# Substitutions in a nanobody designed against a thioredoxin domain-containing protein

The target is a thioredoxin domain-containing protein from Alphaproteobacteria.

Target sequence: MRFDAILHGMATIRLQSCSEAEAAVAELGFASVYEGFIARLQSLRLGKEAPRAGAQFPDLSLPDPSGRYRSIQQLQGGRPIVVSFNRGLWCPFCVHELQSWAAASPALDDVGASLVVVTGETGEGASAVQGMIGPRATLLCDVDHGAALACGLAFPVGEDVKRRYLAIGLDLAAIYGSDGGFLPIPATFVVGEDGIILYAHVDPDFRLRPEPLDIVAFLAAMG

Starting nanobody (VHH), numbered sequentially along the chain: EVQLVESGGGLVQPGGSLRLSCAASGSTARILIRAWYRQAPGKGRELVAGINYWGIIAYADSVKGRFTISRDNAKNTLYLQMNSLRPEDTAVYYCAFAAGFSWKRESFDYWGQGTLVTVSS

All structures and effects on binding described here are inferred by computation, not observed in experiments.

1. The first round applies R105N to the starting design, and predicted binding is weaker. Arg105, in the nanobody's CDR3 loop, only grazes target Glu124, yet the variant cannot be placed on the target with confidence. The loss of a positive charge near that carboxylate may be responsible.

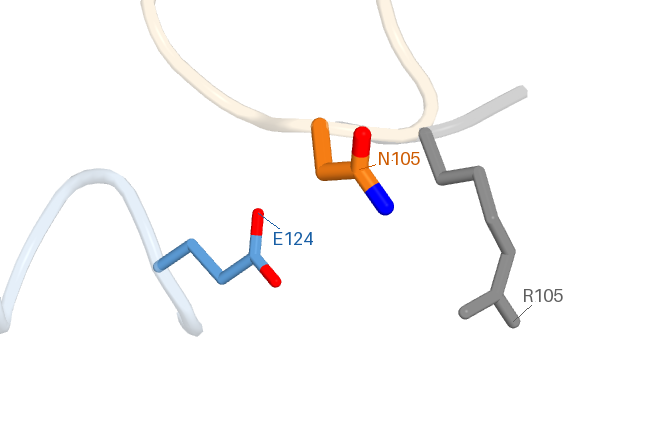
R105N beside target Glu124, with the old side chain in gray, the new one in orange and the target in blue. Only one of the repeated predictions is pictured each time, with dashes for its possible hydrogen bonds; only those that persist from model to model count as bonds in the text.

2. With G100I, predicted affinity is lower. Gly100 of CDR3 makes marginal contact with target Gly169, and the isoleucine variant has no reliable binding geometry. A branched side chain may crowd the loop or forbid a backbone conformation open to glycine.

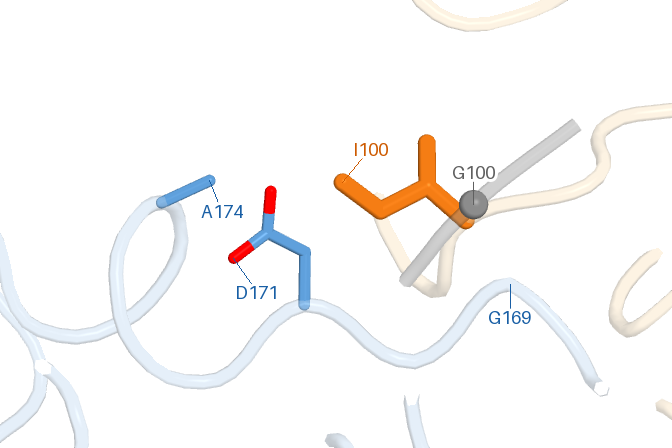
G100I with target Gly169, Asp171 and Ala174.

3. The W54I variant is predicted to bind more weakly. In CDR2, Trp54 lies against target Ala24, Leu28, Trp90 and Pro92 and hydrogen-bonds to the backbone of Leu89 and Trp90. Isoleucine gives no dependable model of the complex, which suggests that hydrophobicity alone cannot replace these interactions.

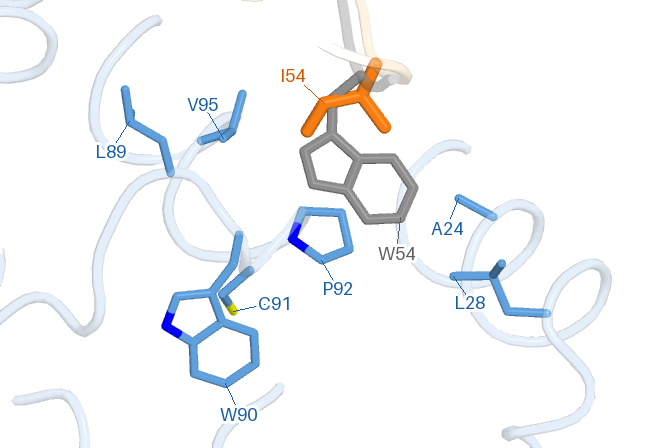
W54I overlaid on the earlier pose, with target Ala24, Leu28, Leu89, Trp90 and Pro92.

4. S102A is predicted to diminish binding. Ser102 of CDR3 rests against target Ala174, whereas the placement of the alanine variant is uncertain. Only a hydroxyl is removed, and it has no modelled hydrogen bond to the target, so the contacts do not explain the loss.

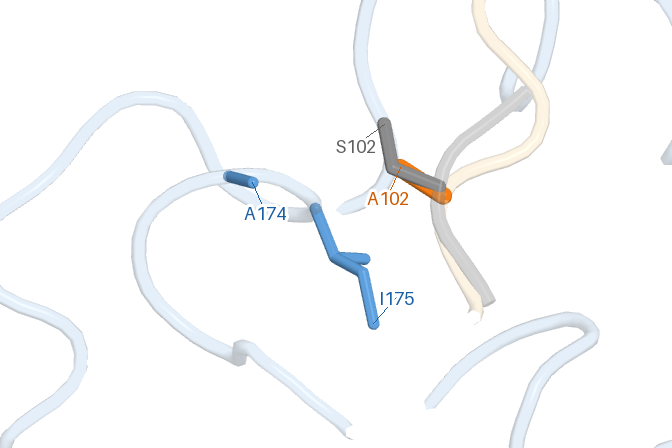
S102A beside target Ala174 and Ile175.

5. At the same position, S102I also lowers predicted affinity. Isoleucine offers target Ala174 more nonpolar surface than serine does, but no convincing complex emerges. Since both a smaller and a larger nonpolar residue fare worse, the loop may need serine's combination of compactness and polarity.

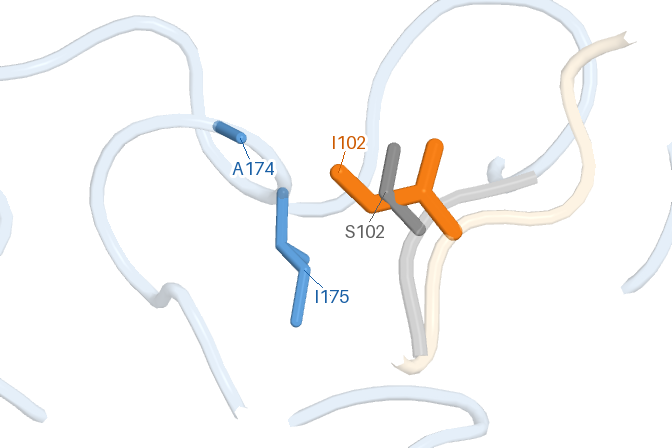
S102I beside target Ala174 and Ile175.

6. Predicted binding is weaker with W54H, and the bound arrangement is unresolved. Histidine retains an aromatic ring and a hydrogen-bond donor, but it is smaller and more polar than tryptophan. It probably suits the nonpolar surface around target Leu28 and Pro92 less well.

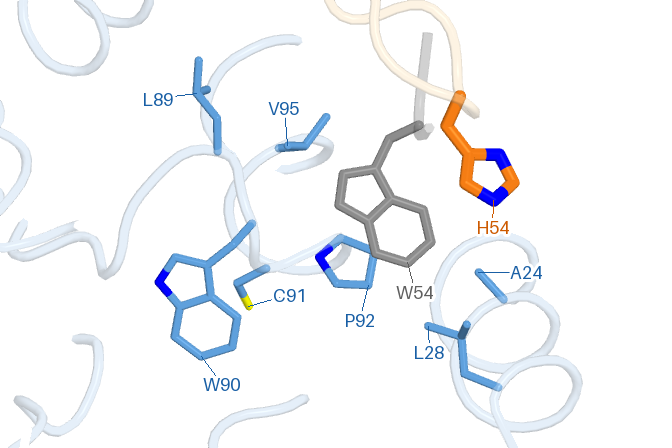
W54H overlaid on the earlier pose, with target Leu28, Leu89, Trp90 and Pro92.

7. The charge reversal K104E gives lower predicted affinity. Lys104 of CDR3 lies against target Thr122 and hydrogen-bonds to both that residue and the backbone of Ala174. Glutamate is shorter and cannot donate hydrogen bonds as lysine does, which may explain why the variant lacks a well-defined placement. The starting design remains the running best.

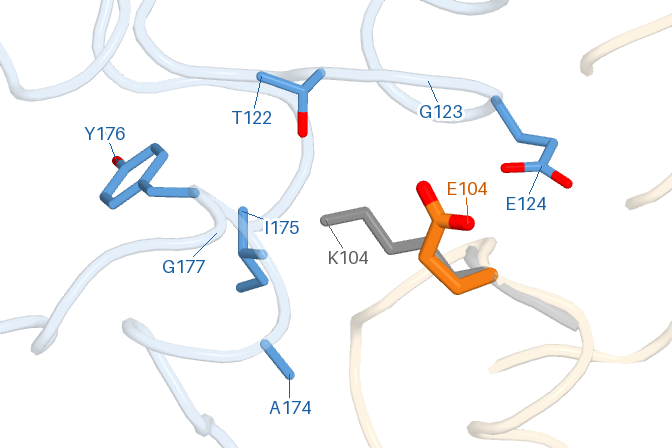
K104E overlaid on the earlier pose, with target Thr122, Glu124 and Ala174.

8. With W54L, predicted binding is stronger, and the variant becomes the running best. Leu54 gives up tryptophan's hydrogen bonds and sits against target Pro92 and Val95. Elsewhere, nanobody Tyr53 gains a hydrogen bond to the backbone of target Trp90, and nanobody Phe101 gains contact with target Leu28 and Ile168. Leucine may fit this patch while letting other residues settle closer. The contrast with its isomer isoleucine points to shape as well as size.

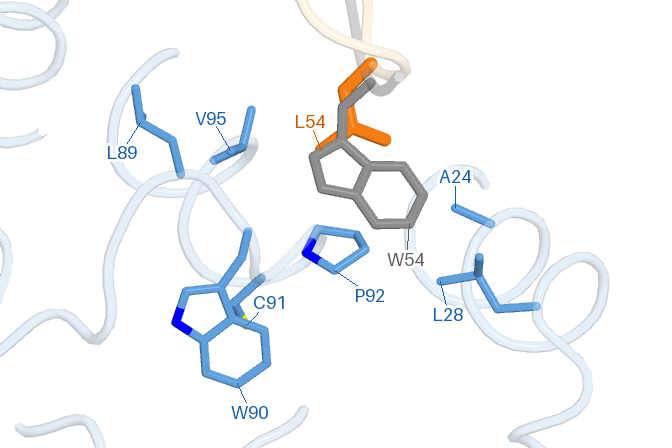
W54L among target Leu28, Trp90, Pro92 and Val95.

9. L54R is predicted to bind much more weakly than the new running best. Leucine's fit against target Pro92 and Val95 gives way to a complex that cannot be modelled reliably. A long, charged side chain is probably costly to bury against these nonpolar residues.

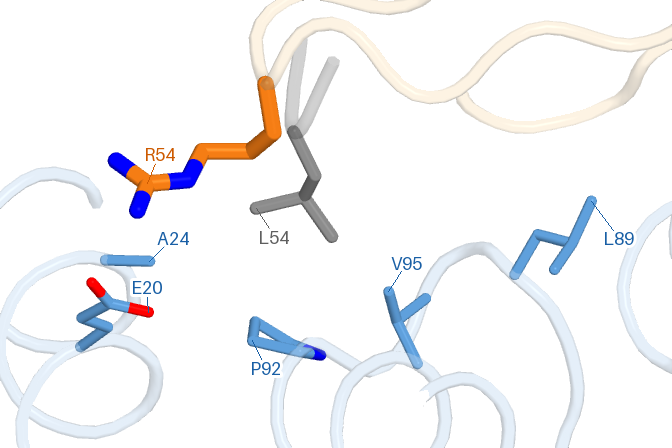
L54R overlaid on the earlier pose, with target Glu20, Ala24, Pro92 and Val95.

10. Predicted affinity is far lower with F101L. Phe101 of CDR3 spans a largely hydrophobic patch formed by target Leu28, Trp90, Ile168, Gly169 and Leu170. The leucine variant has no trustworthy bound position, perhaps because its shorter side chain cannot reach across the patch.

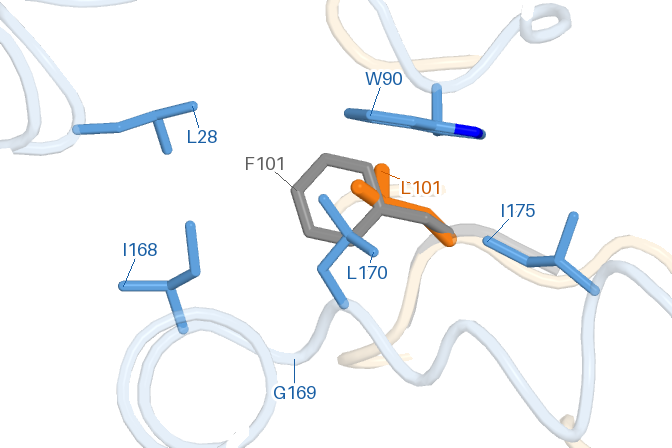
F101L among target Leu28, Trp90, Ile168, Gly169 and Leu170.

11. A58Y is predicted to boost binding greatly and joins W54L in the running best. Ala58 of CDR2 reaches only target Ala128, whereas Tyr58 also covers Glu124 and Ser127. The broader contact of its ring with this helical surface probably drives the gain, which comes even though nanobody Lys104 loses its packing against target Thr122.

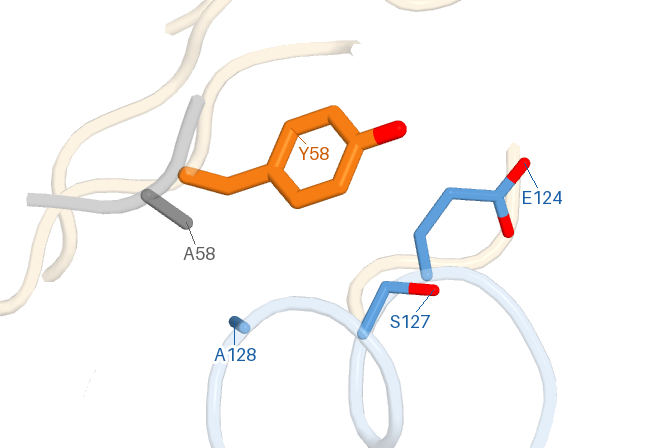
A58Y with target Glu124, Ser127 and Ala128.

12. The I56V variant is predicted to bind more tightly, and the substitution is carried forward. Both side chains at this CDR2 position contact target Leu89, Val95 and Met132. Valine, one carbon smaller, may fit this hydrophobic site with less strain, although the unchanged contacts do not establish a cause.

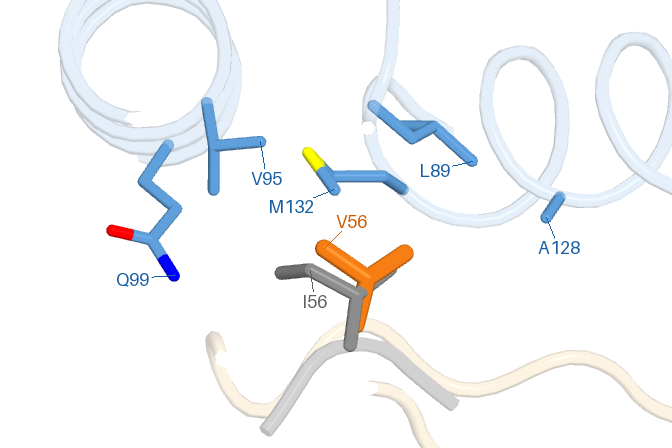
I56V among target Leu89, Val95 and Met132.

13. F101M leaves predicted affinity about the same and is not retained. Met101 keeps phenylalanine's contacts with target Leu28, Trp90 and Leu170. It no longer packs against Ile168 or Gly169, but its backbone hydrogen-bonds to that of Gly169. Together with the leucine result, this suggests that hydrophobic reach matters more here than aromaticity.

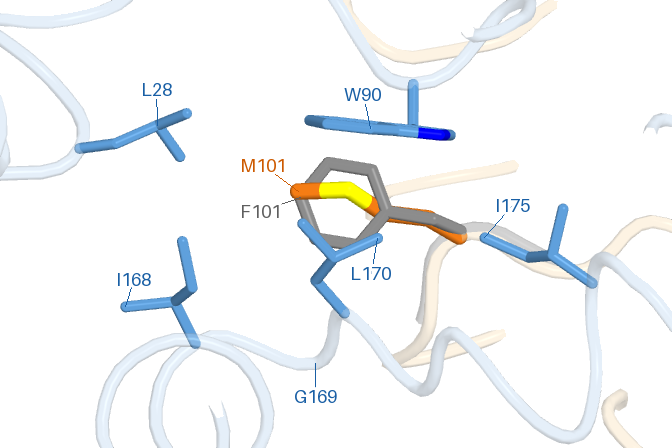
F101M among target Leu28, Trp90, Ile168, Gly169 and Leu170.

14. Predicted binding is essentially unchanged by I57S, so the running best stands. Ile57 of CDR2 only brushes target Ala128, and serine makes no persistent contact. Unlike its neighbours on either side, this position appears to contribute little to the interface.

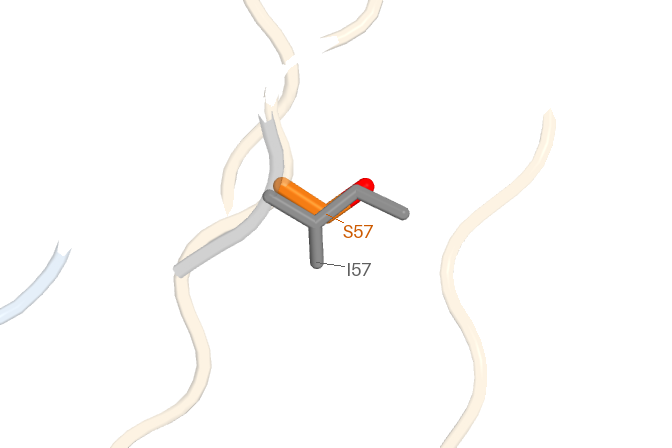
I57S, with no target residue near enough to be drawn.

15. With L32R, predicted affinity is higher, and the running best takes on this CDR1 substitution. Leu32 grazes target Ile168, and Arg32 makes similarly faint contact with Leu28 and Ile168. Nanobody Trp103 regains the packing against target Glu124 that it has in the starting design. The benefit may be indirect, as arginine's own contacts do not account for it.

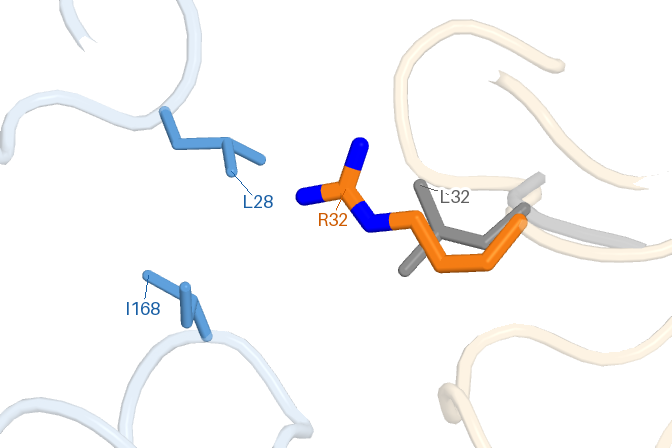
L32R beside target Leu28 and Ile168.

16. R34M has little effect on predicted binding and is not kept. Neither arginine nor methionine at this CDR1 position touches the target consistently. Nanobody Lys104 gains a hydrogen bond to the backbone of target Ile175, without evident overall benefit.

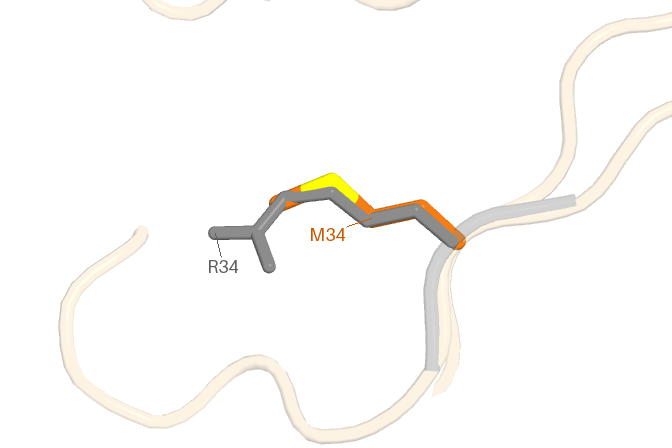
R34M, with no target residue near enough to be drawn.

17. The R32Y variant is predicted to bind about as tightly as the running best, which keeps Arg32. Tyrosine rests against target Leu28, where arginine only skims Leu28 and Ile168. The closer contact brings no clear advantage, and the tie suggests that a positive charge is not essential here.

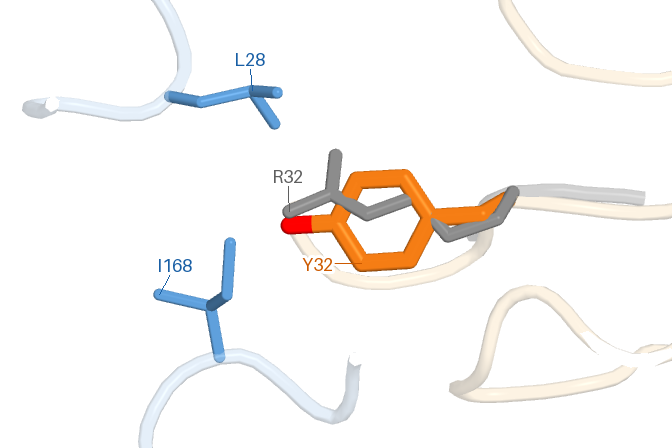
R32Y beside target Leu28 and Ile168.

The best design overall comes from round 15 and carries L32R, W54L, I56V and A58Y. Its predicted binding is much stronger than that of the starting nanobody, and its interface is modelled with confidence.

Final sequence: EVQLVESGGGLVQPGGSLRLSCAASGSTARIRIRAWYRQAPGKGRELVAGINYLGVIYYADSVKGRFTISRDNAKNTLYLQMNSLRPEDTAVYYCAFAAGFSWKRESFDYWGQGTLVTVSS

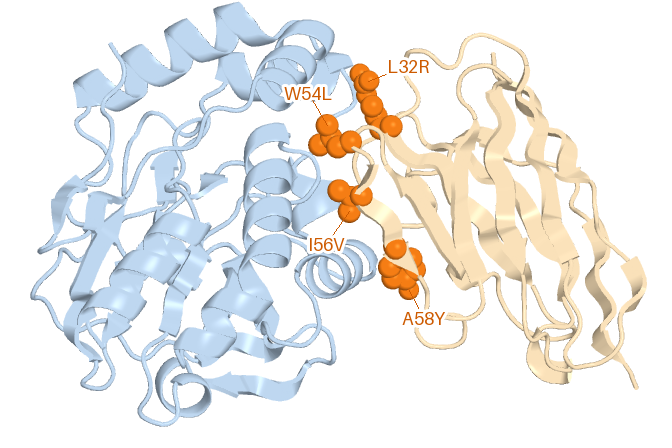
The whole final complex, with the target in pale blue, the nanobody in pale orange and the side chains that differ from the start as orange spheres.

Against this target, the predictions favor an interface carried by CDR2 and CDR3. In CDR2, they favor leucine at position 54 against target Pro92 and Val95, and a compact valine at 56 against Leu89, Val95 and Met132. Tyrosine at 58, lying across target Glu124, Ser127 and Ala128, gives the largest predicted gain. Nanobody Asn52 and Tyr53 hydrogen-bond to the target backbone at Leu89 and Trp90, respectively, while nanobody Trp103 and framework Leu47 meet target Glu124, although substitutions at these nanobody positions are untested.

In CDR3, the predictions favor a far-reaching hydrophobic residue at 101, either phenylalanine or methionine, for the patch around target Trp90 and Leu170. They also favor keeping Gly100, Ser102, Arg105 and Lys104, the last hydrogen-bonding to target Thr122 and the Ala174 backbone. At the periphery, arginine or tyrosine suits position 32, while 34 and 57 tolerate the substitutions tried. The choices to avoid, on these predictions, are isoleucine, histidine or arginine at 54, isoleucine at 100, leucine at 101, alanine or isoleucine at 102, glutamate at 104 and asparagine at 105.